Side-chain swaps in a minibinder modelled against UPF0598 protein CG30010

The target was the UPF0598 protein CG30010 from Gamasina, a group of mites, and the sequence used may represent a single domain. Its binding site combined aromatic and aliphatic side chains with charged ones, contributed by helices, strands and loops.

Target sequence: MSLRKLVINLTLKSRAGHSRQALRLLTYVQGQAGQKYKREYFYAIDHQGMLFLEDARIKNFTSCFKEHKFLEFFFRRVRVNDVGFYGDEFPYVSPCGVEMNYIKCDDVPIVFTQLEKDILYHNHAGKLLSVPFEPQSLWMVASNGRVYHKGPQRSGGVGLIASKLAIQLSKNFVFEADLPVAYIHNNQDVPFDGRTEAILNSVPHYEGTEG

Starting 75-residue binder: ETEKDKQFKYNVGFPPLGFELARLLAYNPDASPEEIMKKFREIFKEWYGDADVSEETKEEVVDEVEKVLDRIVNQ

A model of the two together, with the target as the first chain:
């Protein structure tokens, strides 16, 4: 084991105060050789759609990945982890040739942050990562108020609407019995079709009651 | 420039080396661009120092990564 890899693990445990990383169920080293992959890396995606190395001691704007072409490549390859390794803690992956990237998420890996001219943009890659806005695919989970939309099929088919954007969209919601059931788009009520709820329940995602 | 040189640039340029640059930046948020490139060159030598391509081709790849770093720092 190289000194660099050992120092990184020890530093994370000490800097997280009383060994916050001591609550981890799995131990890994960034860049480790895997059974099938030459190098393995471990990432986290927060509920705002920012990408971090999982063991970053500080996870905010200063430590997130920002380069748009890197983010484009990474997120276009995101999919549910079916590779037989680390699936319990890292439910998603993004393959890169001889490298494998394992991903844990606050919710789902695809997070929409901006809507412009009926195009939803996700994960902070400027205009490089997008889907068409389809208001019938909006869905709010009643227990926590999180809003979802259809996302790239390869990445599980669903994305989270980031909180700031969800508040903006909610100005156009039509409510029945205190639940949103439609979106007003171009002066027309567009009912939610319910497909996004079914897709969400078929992939790893946040299941708590706190927003 | 040989066919091996062209294939090398295609296989290793972006994304594997771009991913490594991005990881170096994430691990070293306070490092200067010079410190980042020093670390990057050490990793590049470890991964590809013995590659069967010209030293000119290796330097071209490293120079392209440094241009990406300069663009990131000047944003």
């Amino acid at each position: 084991m190289s000194l660099r890899k050992l120092v990184i693990n020890l530093t994370l445990k000490s800097r997280a105060g009383h060994s916050r990383q001591a609550l981890r169920l799995l131990t890994y080293v960034q860049g480790q050789a895997g059974q099938k992959y030459k190098r393995e890396y471990f990432y986290a995606i927060d509920h705002q759609g920012m990408l971090f190395l999982e063991d970053a001691r500080i996870k905010n704007f200063t430590s997130c990945f920002k380069e748009h072409k890197f983010l484009e490549f990474f997120f276009r390859r995101v999919r549910v982890n079916d590779v037989g390794f680390y699936g319990d803690e890292f439910p998603y992956v993004s393959p890169c040739g001889v490298e494998m990237n394992y991903i844990k998420c606050d919710d789902v890996p695809i997070v929409f942050t901006q809507l412009e001219k009926d195009i939803l943009y996700h994960n902070h890659a400027g205009k490089l990562l997008s889907v068409p806005f389809e208001p019938q695919s909006l869905w709010m989970v009643a227990s926590n108020g999180r809003v979802y939309h259809k996302g790239p099929q390869r990445s599980g088919g669903v994305g989270l609407i980031a909180s700031k954007l969800a508040i903006q969209l909610s100005k156009n919601f039509v409510f029945e019995a205190d639940l949103p059931v439609a979106y007003i788009h171009n002066n027309q009520d567009v009912p939610f079709d319910g497909r996004t709820e079914a897709i969400l329940n078929s992939v790893p995602h946040y299941e708590g009651t706190e927003g | 420039e040989t066919e091996k040189d062209k294939q090398f640039k295609y296989n290793v340029g972006f994304p594997p080396l771009g991913f490594e640059l991005a990881r170096l930046l994430a691990y070293n948020p306070d490092a200067s661009p010079e410190e980042i490139m020093k670390k990057f060159r050490e990793i590049f030598k470890e991964w590809y120092g013995d590659a069967d391509v010209s030293e000119e081709t290796k330097e071209e790849v490293v120079d392209e990564v440094e241009k990406v770093l300069d663009r990131i720092v000047n944003q």

All structures and binding outcomes here are predictions, with no measured affinities behind them.

The starting binder lay on the site mainly through helix 1. Its Phe14, Pro15, Phe19, Ala22 and Ala26 covered target Phe65, Lys69, Phe70, Phe73 and Cys96. Binder Arg23 hydrogen-bonded to target Tyr41 and Tyr43 and paired with Glu99, while binder Tyr27 met target Leu53 and Asp55. From helix 2, Trp47 rested on target Arg39, and from helix 3, Arg71 and Ile72 reached target Glu67. Each mutant was made from, and compared with, the best binder so far, called the reference.

Carrying F14Y/R23E, the binder was predicted to be far weaker than the reference. It could not be placed reliably on the target. Glutamate at position 23 would face the like charge of target Glu99, a plausible cause, although the hydroxyl added near target Lys69 was not tested separately.

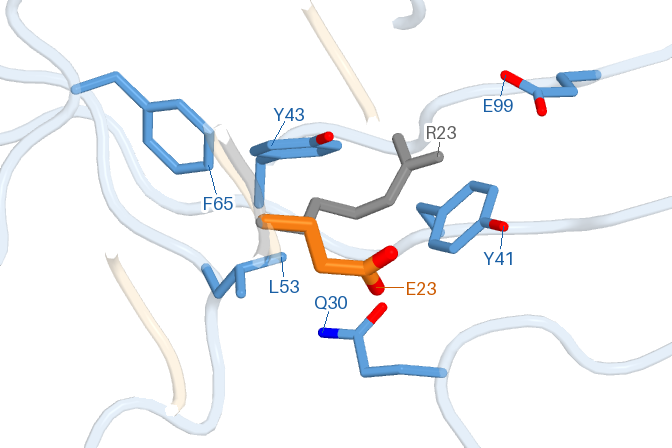
R23E laid onto the earlier pose near target Tyr41, Tyr43 and Glu99, with the old side chain gray, the new one orange and target residues blue. Here and below, any dashes link polar atoms that lie close in one sampled model; the text goes by what most predictions agree on, which may be fewer bonds.

Per the model, P15V/A22F/R23Y/I72H probably impaired recognition of the target. All four swaps altered contacting residues, including those against target Phe73, Phe65 and Glu67, and without a trustworthy pose none could be singled out.

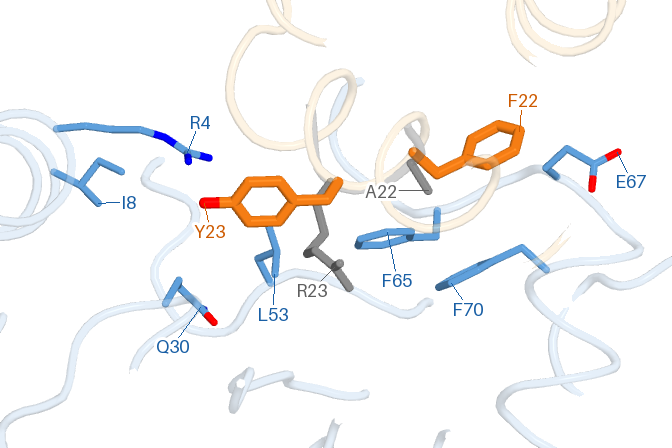
R23Y and A22F laid onto the earlier pose, with target Leu53, Phe65 and Phe70.

The binder bearing F14D/P15F/F19G/W47Q was expected to stick less well than the reference. Its position was uncertain. It had surrendered aromatic rings that lay against target Lys69, Phe70 and Arg39 while adding one beside Phe73, too many changes to disentangle.

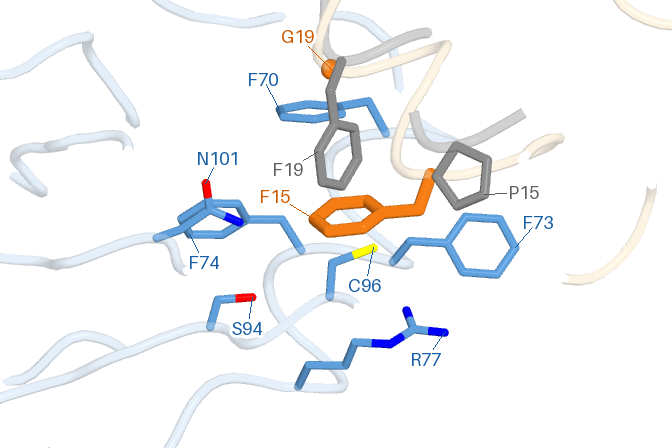
P15F and F19G with target Phe70, Phe73 and Cys96.

With F14W/R23Y, the binder was probably much weaker. Again no dependable pose emerged. Tyrosine lacks arginine's charge and flexible reach toward the target's tyrosines, though the larger ring at position 14 may also have mattered.

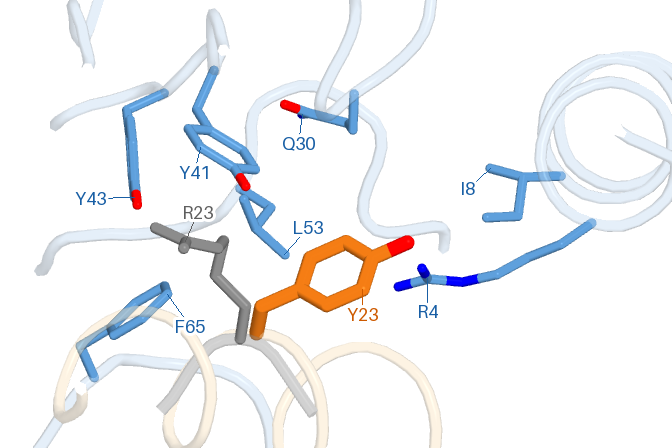
R23Y laid onto the earlier pose, with target Tyr41, Tyr43 and Leu53.

In the model, A22W/W47R enhanced recognition, and this mutant became the reference. In helix 1, Trp22 kept alanine's contacts with target Phe65 and Phe70 and extended to Glu67. Binder Arg47 still lay against target Arg39, despite their like charges, and gained a salt bridge to Glu99. The pose shifted, moving binder Phe19 from target Phe73 and Cys96 toward Phe65 and Phe74. Both the broader ring and the new charge pair could have helped.

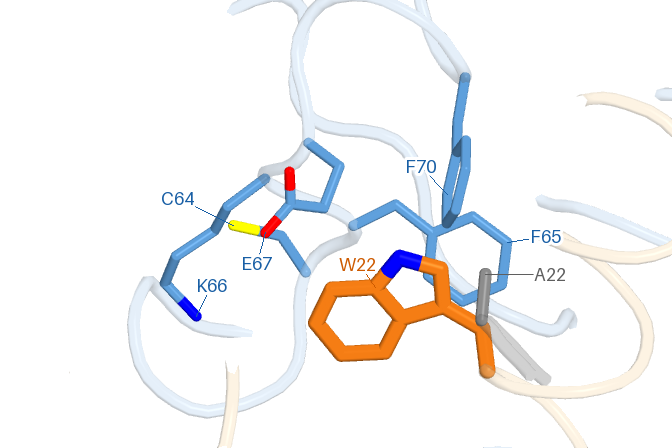
A22W with target Phe65, Glu67 and Phe70.

The G18L mutant was predicted to stick less well than this reference. Gly18, in helix 1, had only grazed target Phe70, and leucine found no lasting contact. Neighbouring Phe19 returned to target Phe73 and Cys96, and binder Phe14 lost Phe70, suggesting that the added bulk disturbed the local packing.

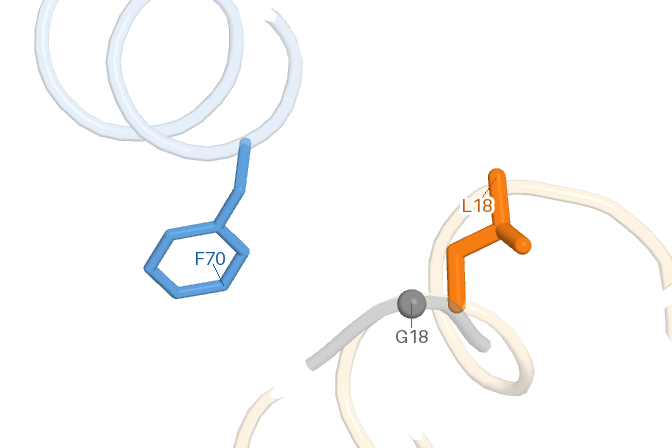
G18L beside target Phe70.

Carrying E1M/G18L/F19G/A26V, the binder was probably far stronger, and all four swaps were kept. Val26, in helix 1, packed against target Leu53, which alanine had only brushed, and binder Trp22 gained a hydrogen bond to the backbone of target Ser63. Gly19 gave up most of phenylalanine's packing, Leu18 lightly touched the target around Phe70, and terminal Met1 stayed clear. Removing the ring may have accommodated Leu18 and let the helix settle, but no swap was shown to be responsible alone.

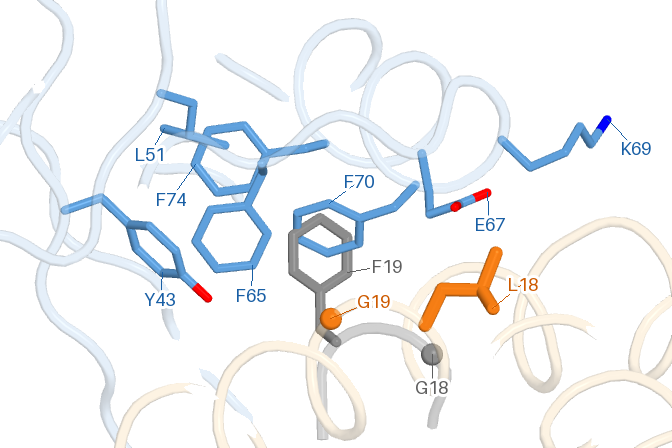
F19G and G18L with target Phe65, Glu67, Lys69 and Phe70.

Per the model, the reversion R47W probably impaired recognition. Tryptophan still rested on target Arg39 but lost arginine's salt bridge to Glu99 and hydrogen bond to Tyr41, and binder Trp22 left target Ser63. This single swap suggested that arginine's polar contacts outweighed the nearby like charge.

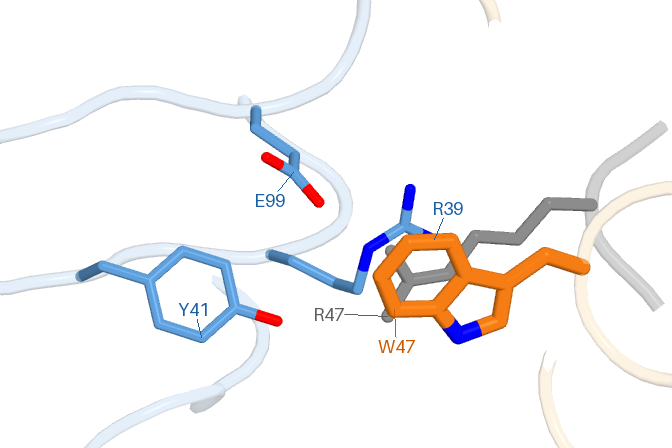
R47W with target Arg39, Tyr41 and Glu99.

The binder bearing D5E/P16L/W22H/R47D was expected to stick far less well. His22 preserved the hydrogen bond to target Ser63, but its smaller ring no longer packed on Ser63 or Cys64. Binder Asp47 paired with target Arg39 in place of Glu99, Leu16 kept proline's contacts with target Phe73 and Cys96, and position 5 remained outside the interface. The new salt bridge apparently could not offset the combined losses.

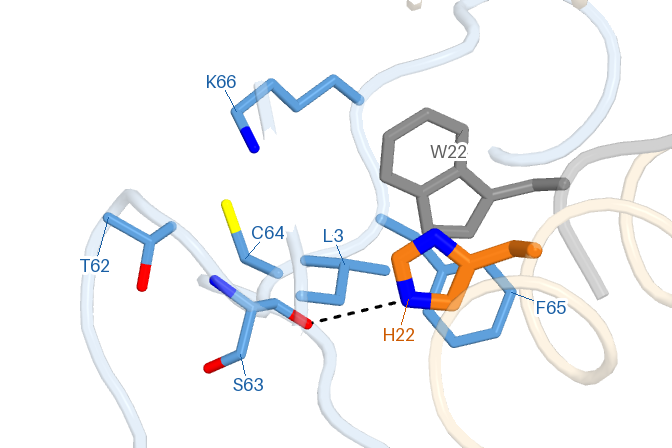
W22H with target Ser63, Cys64 and Phe65.

With R23P, predicted binding was much weaker. No reliable pose remained. Arg23 had packed against target Tyr41 and Leu53 and hydrogen-bonded to Tyr43; proline could not supply that reach and, lacking a backbone amide hydrogen, may also have distorted helix 1.

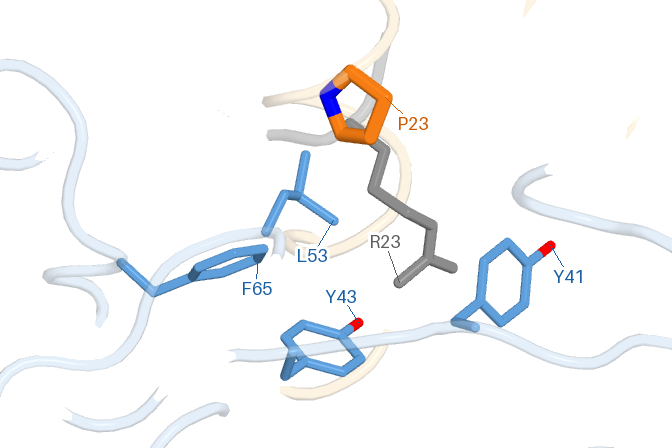
R23P laid onto the earlier pose, with target Tyr41, Tyr43 and Leu53.

In the model, Y10F/P15Y severely impaired recognition. The mutant had no convincing placement. In helix 1, Tyr10 had merely skimmed target Lys69, whereas Pro15 sat against target Phe73, so crowding by the new tyrosine seemed the likelier, though unproven, explanation.

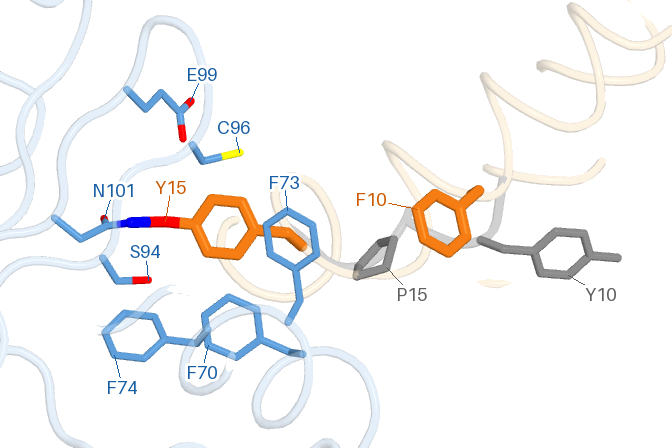
P15Y and Y10F with target Phe70, Phe73 and Cys96.

The F14L mutant was predicted to stick better and became the reference. By this stage Phe14, in helix 1, made no persistent contact with the target, and neither did leucine. The contacts therefore did not explain the gain.

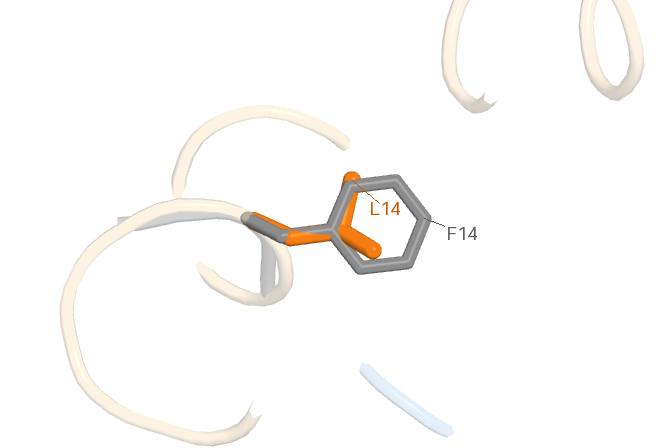
F14L, with no target residue close enough to be drawn.

Carrying P16F/Y27F, the binder was probably far weaker. Its pose was unresolved. Phe27 lacked the hydroxyl through which tyrosine bonded to target Asp55, and Phe16 put a large ring where proline had fitted against target Phe73 and Cys96. Either could have been costly.

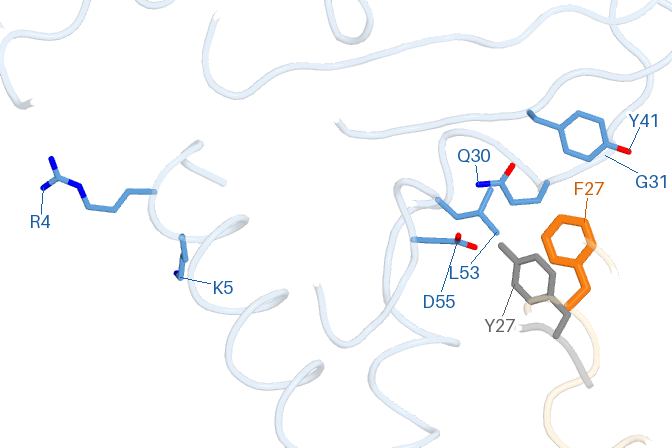
Y27F with target Gln30, Leu53 and Asp55.

Per the model, L18I/V26A/R47L/R71K greatly impaired recognition. Binder Ile18 packed on target Glu67, but Ala26 only brushed target Leu53. Binder Leu47 touched target Lys38, Arg39 and Glu99 without a salt bridge, and Lys71 failed to keep arginine's pairing with target Glu67. The pose shifted and binder Trp22 left target Ser63. New polar contacts from binder Glu20 and Arg23 apparently did not compensate.

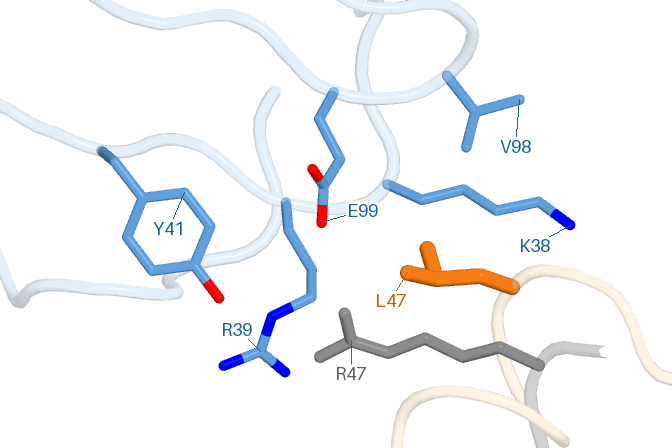
R47L with target Lys38, Arg39 and Glu99.

The binder bearing G19I/W22A was expected to stick much less well. It could not be positioned with confidence. Alanine removed the indole that spanned target Ser63, Cys64 and Phe65, while isoleucine restored bulk facing target Phe70, and the two effects were inseparable.

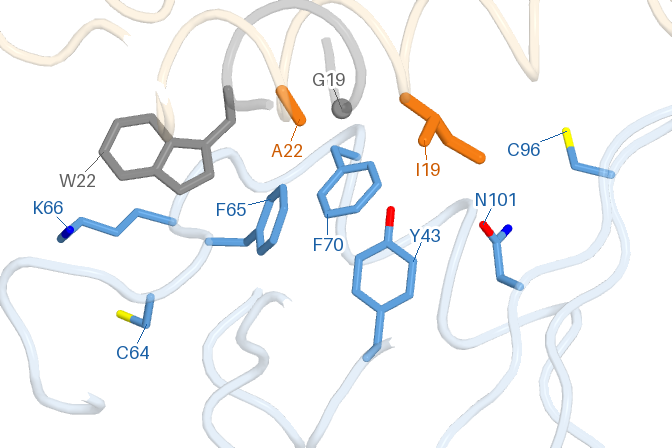
W22A and G19I with target Cys64, Phe65 and Phe70.

With R23L/V68I, the binder was probably far weaker. No credible pose was obtained. Leu23 could offer hydrophobic packing but no hydrogen bond to target Tyr43, and Ile68, in helix 3, enlarged a side chain already against target Glu67.

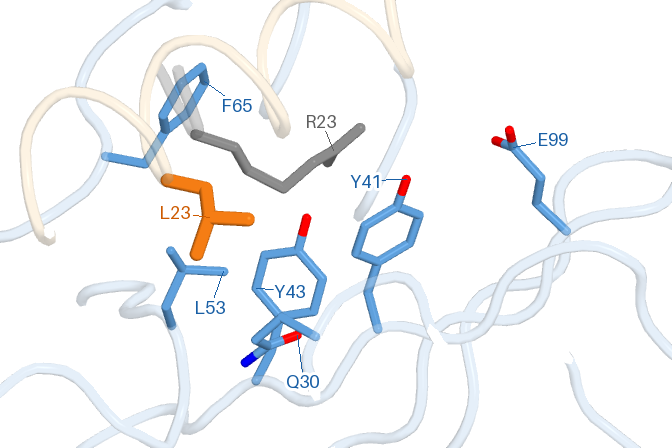
R23L with target Tyr41, Tyr43 and Leu53.

In the model, R23Q alone severely impaired recognition. The placement was again unreliable. Glutamine can donate hydrogen bonds and suits a helix, so polarity alone seemed insufficient beside target Tyr41 and Tyr43; arginine's length, charge or flat guanidinium group was probably needed.

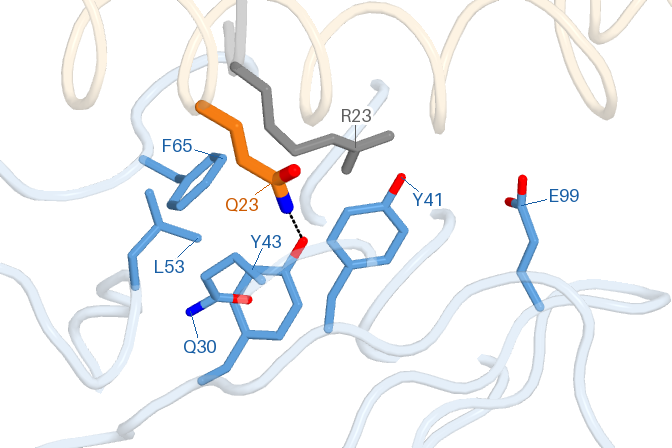
R23Q with target Tyr41, Tyr43 and Glu99.

The V68F mutant was predicted to stick far less well. Phenylalanine still packed against target Glu67, but the pose shifted and binder Trp22 lost its hold on target Ser63, even as binder Glu20 gained a bond to target Tyr41. The larger ring may have levered the binder out of position.

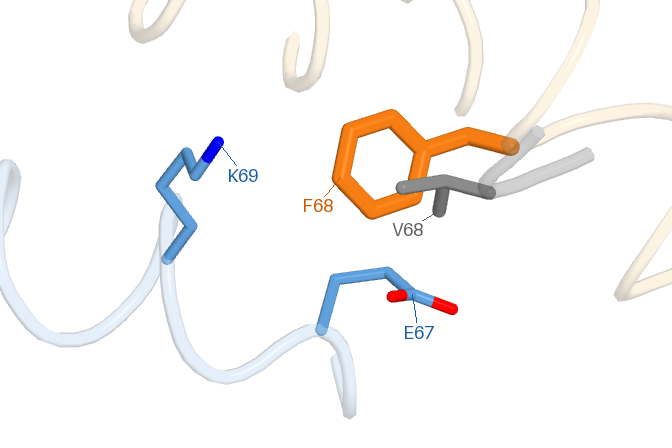
V68F with target Glu67 and Lys69.

The best design overall was thus the F14L mutant, which carried E1M/F14L/G18L/F19G/A22W/A26V/W47R relative to the start. It was predicted to bind far better than the starting binder, with a confidently modelled interface.

Final binder: MTEKDKQFKYNVGLPPLLGELWRLLVYNPDASPEEIMKKFREIFKERYGDADVSEETKEEVVDEVEKVLDRIVNQ

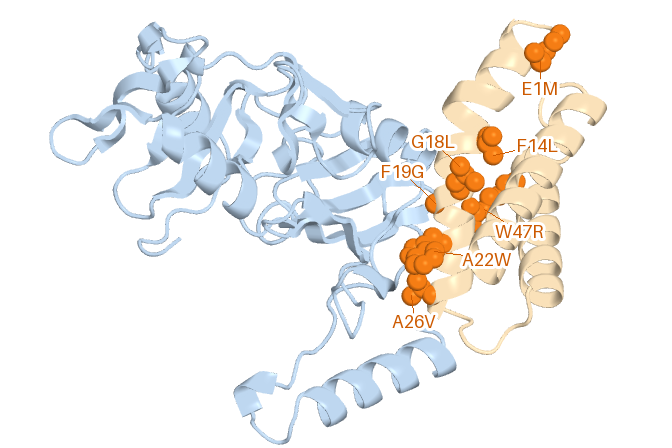
The final complex, with the target pale blue, the binder pale orange and side chains that differ from the start as orange spheres.

The predictions favored an interface carried by helix 1. Its clearest requirement was binder Arg23, against target Tyr41, Tyr43 and Leu53, since every mutant replacing it lost a reliable pose. The best design also held Trp22 along target Ser63 to Phe65, Val26 on Leu53, Tyr27 bonded to Asp55, and compact prolines at 15 and 16 by target Phe73, although these were changed only in combination. On the other helices, the predictions favored Arg47 paired with target Glu99, and a small Val68, alongside Arg71, at target Glu67. Leucine was preferred to phenylalanine at 14 for reasons unknown, and Leu18 appeared in an improved design only with Gly19 and its accompanying swaps. The changes to avoid were replacing Arg23 or Arg47, a large ring at 68 and, less certainly, rings at 15 or 16 or anything that drew Trp22 away from the target's Ser63 backbone.